User: The target is serine/threonine-protein kinase pim-2-like from Cottales: MRTVPLEVALILKLRPAAEGTSTVVTLLDWYDIDLELILVLERPVPCMDLVEFINSKDYSLPEHEAKTITKQLVEALIEVHSRGVFHRDIKLDNILIETGSDVPRVRLIDFGRGTLLSEGTYSTAQGTVVYTSPEWFLHRCYSAEPTTVWQLGVVLFALLHGRLPFRGRDEISFEYPDVSEYLSSECNTFLLSCLEKIPEDRPTLEELKHHPWLM

The starting minibinder is: MNTETLTTEEFLEKKGAKYADLAKNGSEKDRKASKALFDKIAEVGSKATLVVYDLRESGKINRYIN

The predicted pose of the binder on its target:
Amino acid sequence: MRTVPLEVALILKLRPAAEGTSTVVTLLDWYDIDLELILVLERPVPCMDLVEFINSKDYSLPEHEAKTITKQLVEALIEVHSRGVFHRDIKLDNILIETGSDVPRVRLIDFGRGTLLSEGTYSTAQGTVVYTSPEWFLHRCYSAEPTTVWQLGVVLFALLHGRLPFRGRDEISFEYPDVSEYLSSECNTFLLSCLEKIPEDRPTLEELKHHPWLM
Amino acid sequence: MNTETLTTEEFLEKKGAKYADLAKNGSEKDRKASKALFDKIAEVGSKATLVVYDLRESGKINRYIN
């Protein structure tokens, strides 16, 4: 019987069952030496986080590039949840994009704020304030999938606009996002559905995977 | 909880002397693991990131039992 830090346990649950590409960075090996635990994690090369990527693209992405990234994010988040992991801190900084091919590849990093997935509610403050869902501020509780969908919506808004939708608690709780009029109707409905203030009104990740915008 | 996320180069600069000493002078388990760690670092080079956890401060860490 062996205990490890929670982040290590989460990464171990995410190890691929079979060989192939993964949307989560892979644990290559780990070492337990003199009361330190050293994880050796894959670092894709070349890559950058999504903050750096947007900046390299003149501070916003065309809709078709955002769609490619979002499709991969939805699939990655479904996989993470299917492995019993709740990341809790999905944001631009925690998403790597591999830049060595014509089609960018998304990799999730930094499970340090994550936890085991449960079907109940969580009452612990976690994540990053500007990506935090309104139900935390209003009720001090949240559920895994609606929170993940909200965070995905914040990421997508930033990809499309080059800025975050909300500056803090009051805007998150009470303001609608200022969405560009130049987005396609399908992109607009996808994005606004993720950013519904009422968590029960947000789609599931599986519904997003089959949303017309991602087809 | 004290964690550090380091490139392989940063790890060698900040912690290389400690693990080199353990590879030479540590317990049999620590010597073997430290040597394996250096072999792994040489193998992966810049294609890896190392996350180091200090287990001495694990009293507030949620734990997973295999």

Where do they meet?

Advisor: All structures and binding effects here are computed, not measured. The binder's second strand pairs with the target strand spanning Leu37 to Leu41. Its helices cover target Tyr31, Ile33 and Ile38, beside acidic Asp34 and Glu36, while its tail follows the target's N-terminus. Each design is compared with the parent sequence, the best so far.

User: What does M1Y+K47Q+I65L+N66Y do?

Advisor: Predicted affinity is essentially unchanged. At the binder's tip, Tyr66 gains a backbone hydrogen bond to target Arg2 and rests against Val4 and Leu12. Binder Gln47 and Leu65 preserve existing contacts, and Tyr1 finds no stable partner. The added contacts bring no evident benefit.

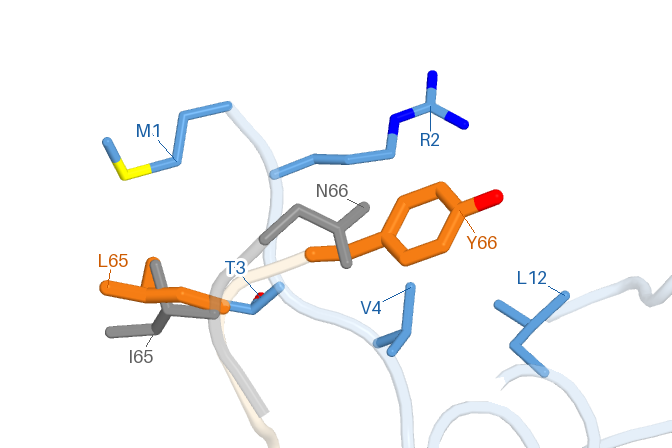
N66Y and I65L near target Arg2, Thr3 and Val4, with old side chains gray, new ones orange and target residues blue. Here and below, any dashes link polar atoms that lie close in one sampled model; a bond that most other predictions lack is treated as absent in the text.

User: And R63F+I65L?

Advisor: Predicted affinity holds steady. In the binder's third strand, Phe63 gives up arginine's hydrogen bond to target Thr3 but adds contact with Val4, perhaps an even trade. Binder Leu65 sits much as isoleucine does.

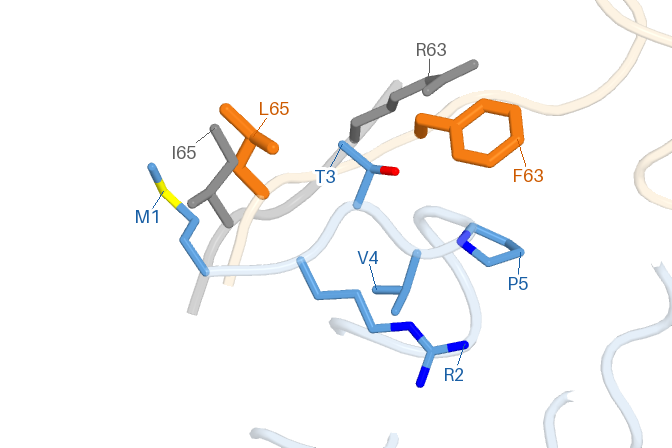
R63F and I65L beside target Met1 through Pro5.

User: What about A36K+L37D+Y64W+I65V?

Advisor: Predicted affinity decreases. On the binder's second helix, Lys36 loses target Tyr31, and Asp37 loses target Ile38. Placing charges against this hydrophobic patch is a plausible cause. However, the tail also shifts, with Val65 taking over position 64's backbone bond to target Val4, so blame is uncertain.

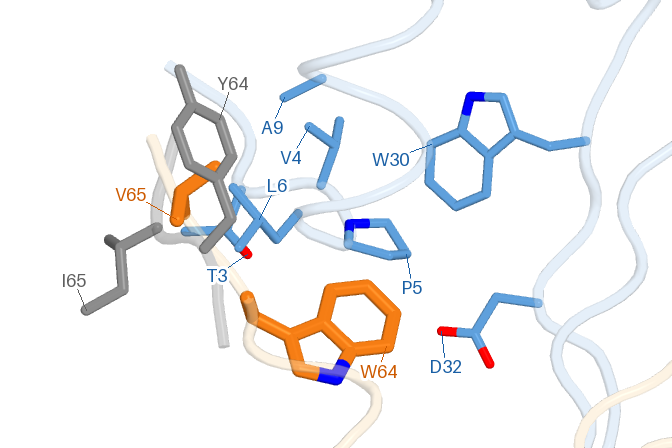
Y64W and I65V near target Val4, Pro5 and Leu6, with the old binder overlaid on the new pose.

User: How does K15Y+D30S+A33T+S46H fare?

Advisor: There is little change in predicted affinity. Binder Tyr15 forfeits a salt bridge to target Glu36, and Ser30 releases target Ile33 and Asp34. Possibly compensating, Thr33 reaches target Tyr31 and His46 makes a backbone hydrogen bond to target Arg43.

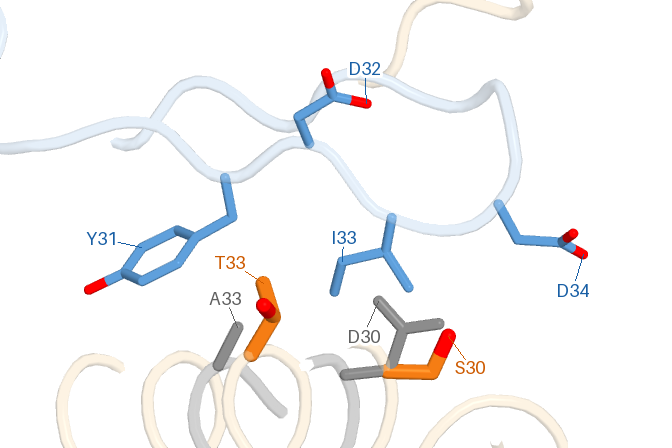
A33T and D30S beside target Tyr31 through Asp34.

User: And K47R+D54N?

Advisor: Predicted affinity stays level. Binder loop position 47 holds target Arg43 through backbone atoms, which either side chain allows, while position 54 remains peripheral.

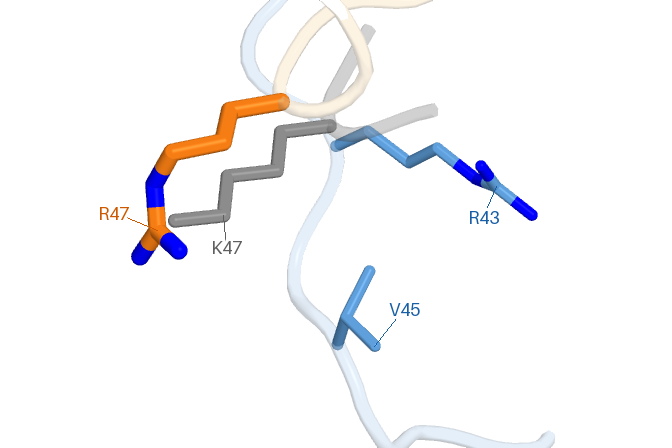
K47R near target Arg43 and Val45.

User: What happens with T7D+Y19R+R56L+Y64W?

Advisor: The design has about the same predicted affinity. Binder Asp7 and Arg19 form salt bridges with target Arg43 and Glu36, respectively. Those gains may be offset, since Arg19 leaves target Ile38, Leu56 cannot pair with target Asp34, and Trp64 loses the backbone bond to target Val4.

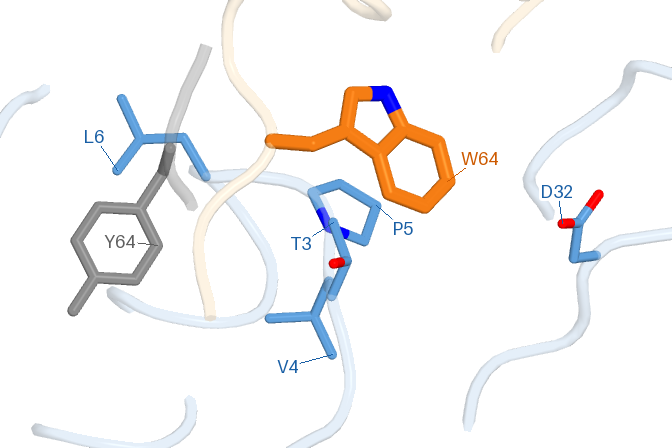
Y64W near target Thr3, Val4 and Pro5, with the old binder overlaid on the new pose.

User: And A36V+L37F+V52F+R63H?

Advisor: Predicted affinity hardly moves. Binder Val36 and Phe37 keep the same partners around target Tyr31, suggesting this patch tolerates larger nonpolar groups. Phe52 retains target Ile38 but not Glu36, and His63 inherits the backbone bond to target Val4.

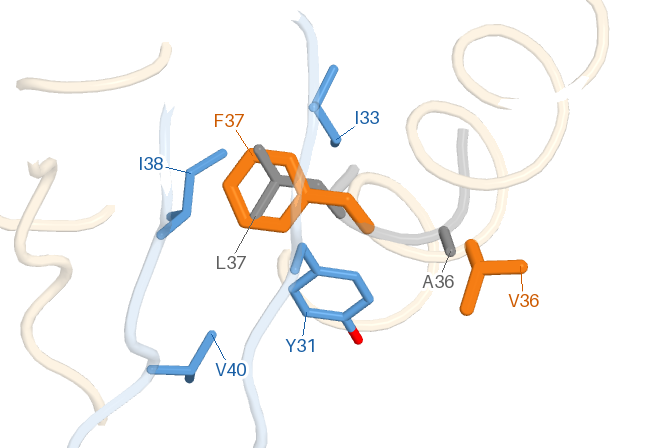
L37F and A36V beside target Tyr31, Ile33 and Ile38.

User: What does S46F+T49E do?

Advisor: It leaves predicted affinity similar. Binder Phe46 settles against target Val45 from a loop, while Glu49 maintains strand pairing with target Leu41, which needs only backbone atoms.

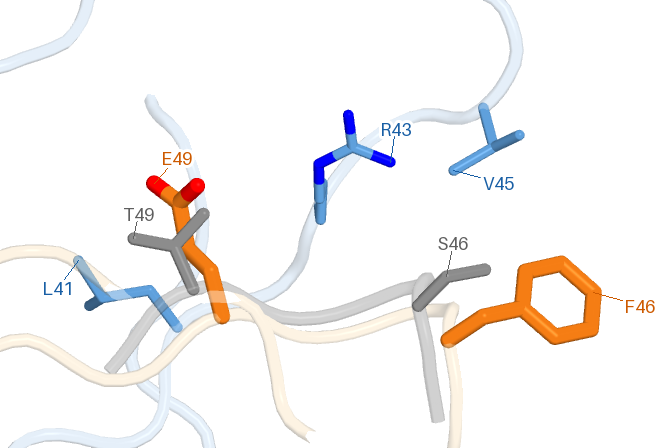
T49E and S46F near target Leu41, Arg43 and Val45.

User: How about A36F+V51I?

Advisor: No clear change in affinity is predicted. Binder Ile51 adds side-chain contact with target Leu41, but bulky Phe36 only grazes target Tyr31, where alanine nestles. The starting design remains the parent sequence.

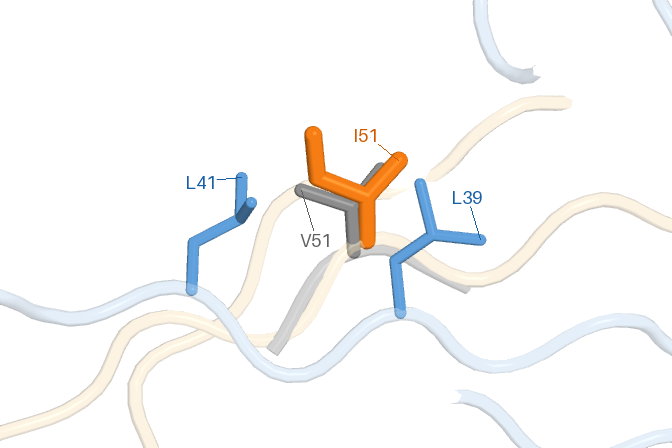
V51I beside target Leu39 and Leu41.

User: And S58V+R63F+I65L+N66P?

Advisor: Predicted affinity increases, making this the parent sequence. Binder Val58 meets target Pro5 and Leu37, where serine has no lasting contact. The tail changes register: Phe63 leaves target Thr3 for Val4, Ala9, Leu12 and Lys13, Leu65 moves to target Arg2 and Val4, and Gly59 pairs with target Leu6. Since R63F+I65L alone is neutral, Val58 or Pro66 probably contributes, perhaps by favoring this register.

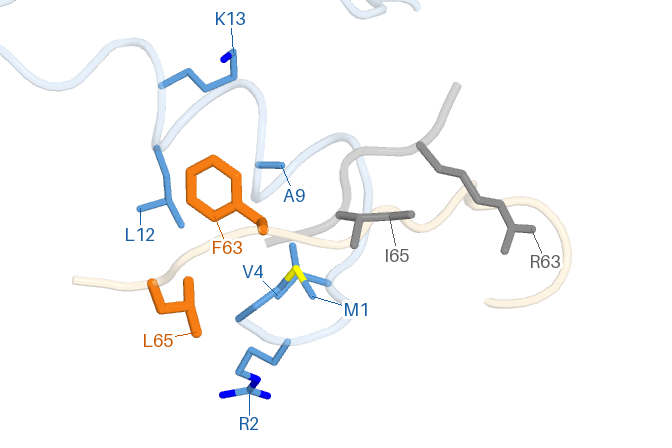
R63F and I65L near target Arg2, Val4 and Leu12, with the old binder overlaid on the new pose.

User: What about Y53R+K60L?

Advisor: Predicted affinity increases greatly, and both mutations join the parent sequence. On the binder's second strand, Tyr53 lies against target Glu7, whereas Arg53 forms salt bridges with both Glu7 and Asp110 and keeps the strand pairing. Charge complementarity is the likely explanation, though binder Leu60, exchanging target Val4 for Pro5, may contribute.

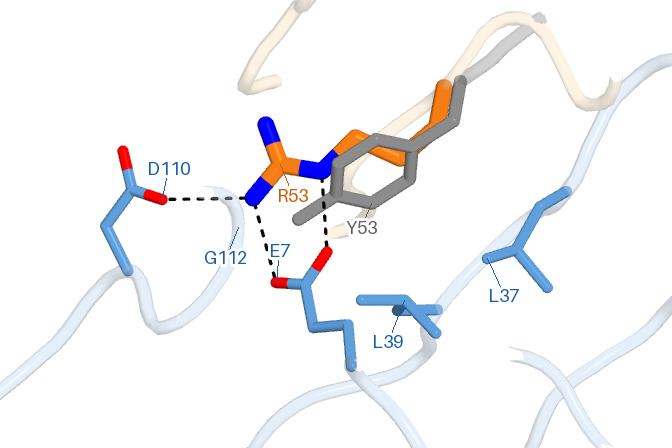
Y53R near target Glu7, Leu37 and Asp110.

User: How does A48Q+V52L fare?

Advisor: This pair decreases predicted affinity. On the same strand, Gln48 turns alanine's glancing contacts into packing against target Val40 and a backbone hydrogen bond to Arg43, while binder Leu52 loosens contact with target Glu36. Larger side chains may fit poorly, but the contacts don't settle the cause.

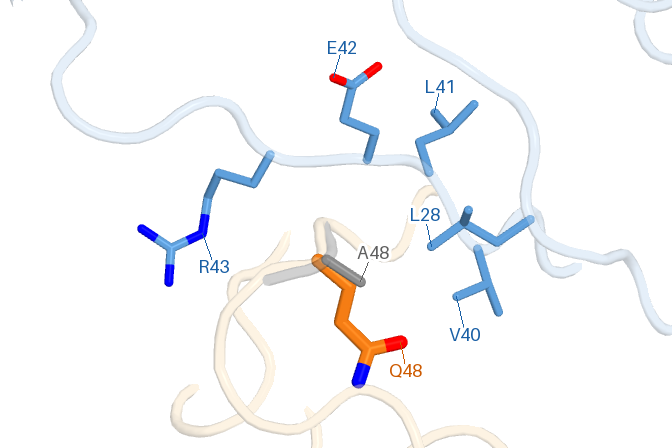
A48Q beside target Leu28, Val40 and Arg43.

User: And T49Y+F63S?

Advisor: Predicted affinity is comparable. Binder Ser63 loses phenylalanine's hydrophobic contacts, while Tyr49 gains target Arg43 and Leu96; both keep their backbone bonds. Either the effects cancel or Phe63's ring matters less than it appears to.

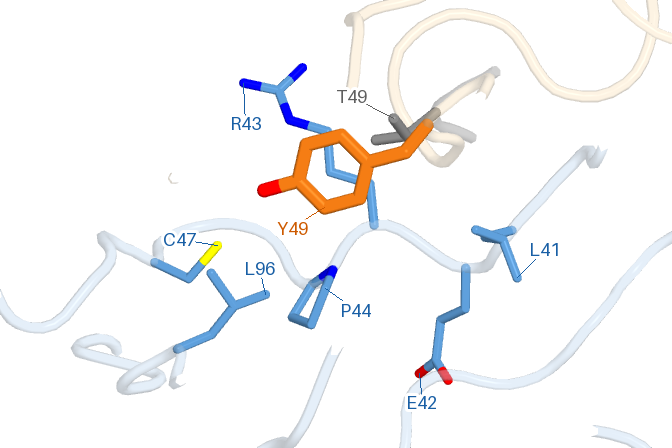
T49Y near target Leu41, Arg43 and Leu96.

User: What does F11Y+K18N+Y19N+R56Q do?

Advisor: It makes little difference to predicted affinity. On the binder's first helix, Asn18 loses salt bridges to target Asp34 and Glu36, and Asn19 sheds most of tyrosine's contacts. Binder positions 11 and 56 stay marginal. This edge seems to contribute little.

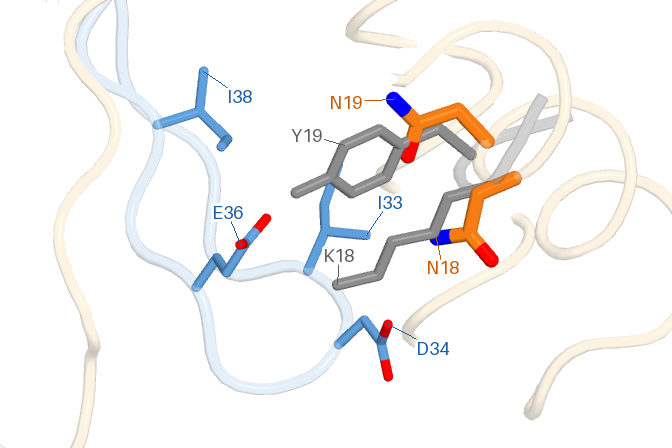
Y19N and K18N beside target Ile33, Asp34 and Glu36.

User: How about D30K+A33I+L50N+N62Q?

Advisor: Predicted affinity remains about the same. Binder Lys30 replaces a like-charge encounter with a salt bridge to target Asp34, binder Ile33 reaches target Tyr31, and Gln62 keeps the hydrogen bond to target Thr3. Polar Asn50 surrenders leucine's packing against target Ile38 and Val40, possibly cancelling any gain.

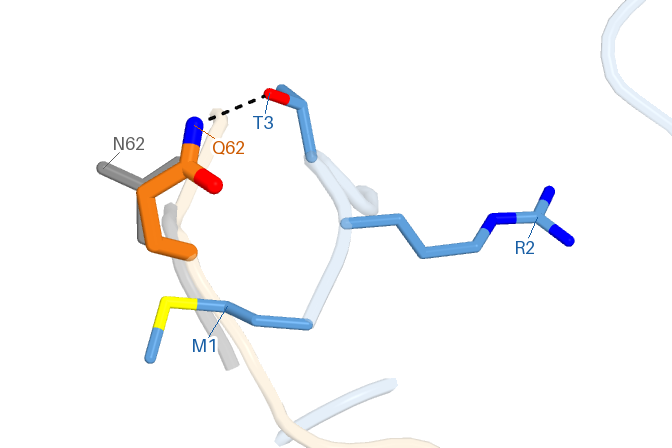
N62Q near target Met1, Arg2 and Thr3.

User: And R53I+L65H?

Advisor: Predicted affinity decreases sharply. Binder Ile53 keeps the backbone pairing and touches target Pro5 and Leu39, but loses the salt bridges to Glu7 and Asp110. Nonpolar contact appears a poor substitute for that charge, although binder His65 also lets go of target Arg2.

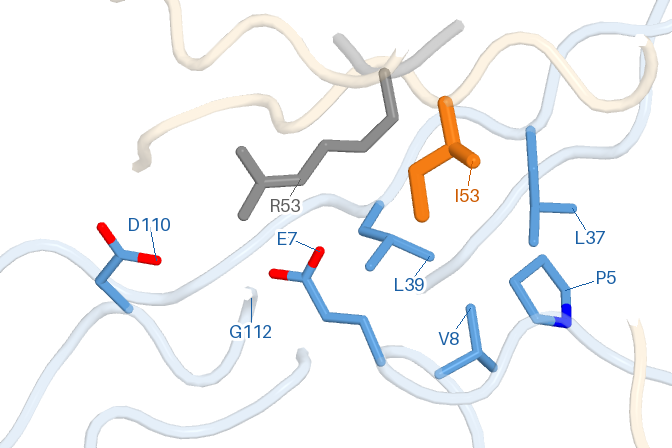
R53I near target Pro5, Glu7, Leu39 and Asp110.

User: Which design is best overall?

Advisor: Y53R+S58V+K60L+R63F+I65L+N66P, which has a confidently modelled interface and far higher predicted affinity than the start: MNTETLTTEEFLEKKGAKYADLAKNGSEKDRKASKALFDKIAEVGSKATLVVRDLREVGLINFYLP

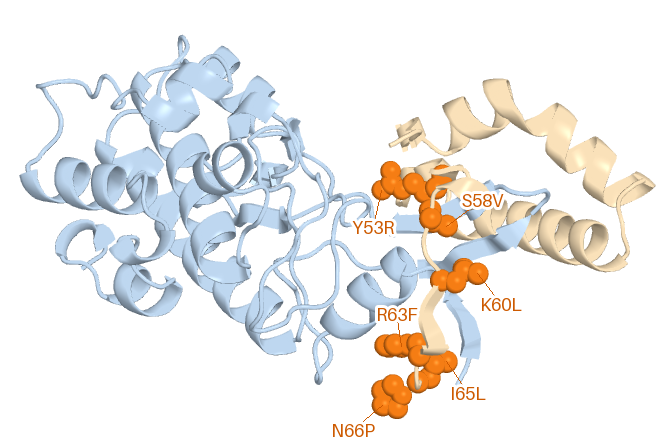
The final complex, with the target pale blue, the binder pale orange and mutated side chains as orange spheres.

User: What does this target want from a binder?

Advisor: The predictions favor backbone pairing from binder positions 47 to 55 along the target strand, and from 59, 61 and 63 along its N-terminus. The clearest side-chain preference, though never tested alone, is arginine at 53, facing target Glu7 and Asp110.

They also favor a tail combining nonpolar Val58, Leu60, Phe63 and Leu65 with Pro66, and nonpolar binder residues at 36 and 37 over target Tyr31. The first helix is more forgiving. Changes to avoid, each judged alongside other mutations, are removing the charge at 53, introducing charges at 36 and 37, and enlarging 48 and 52 together.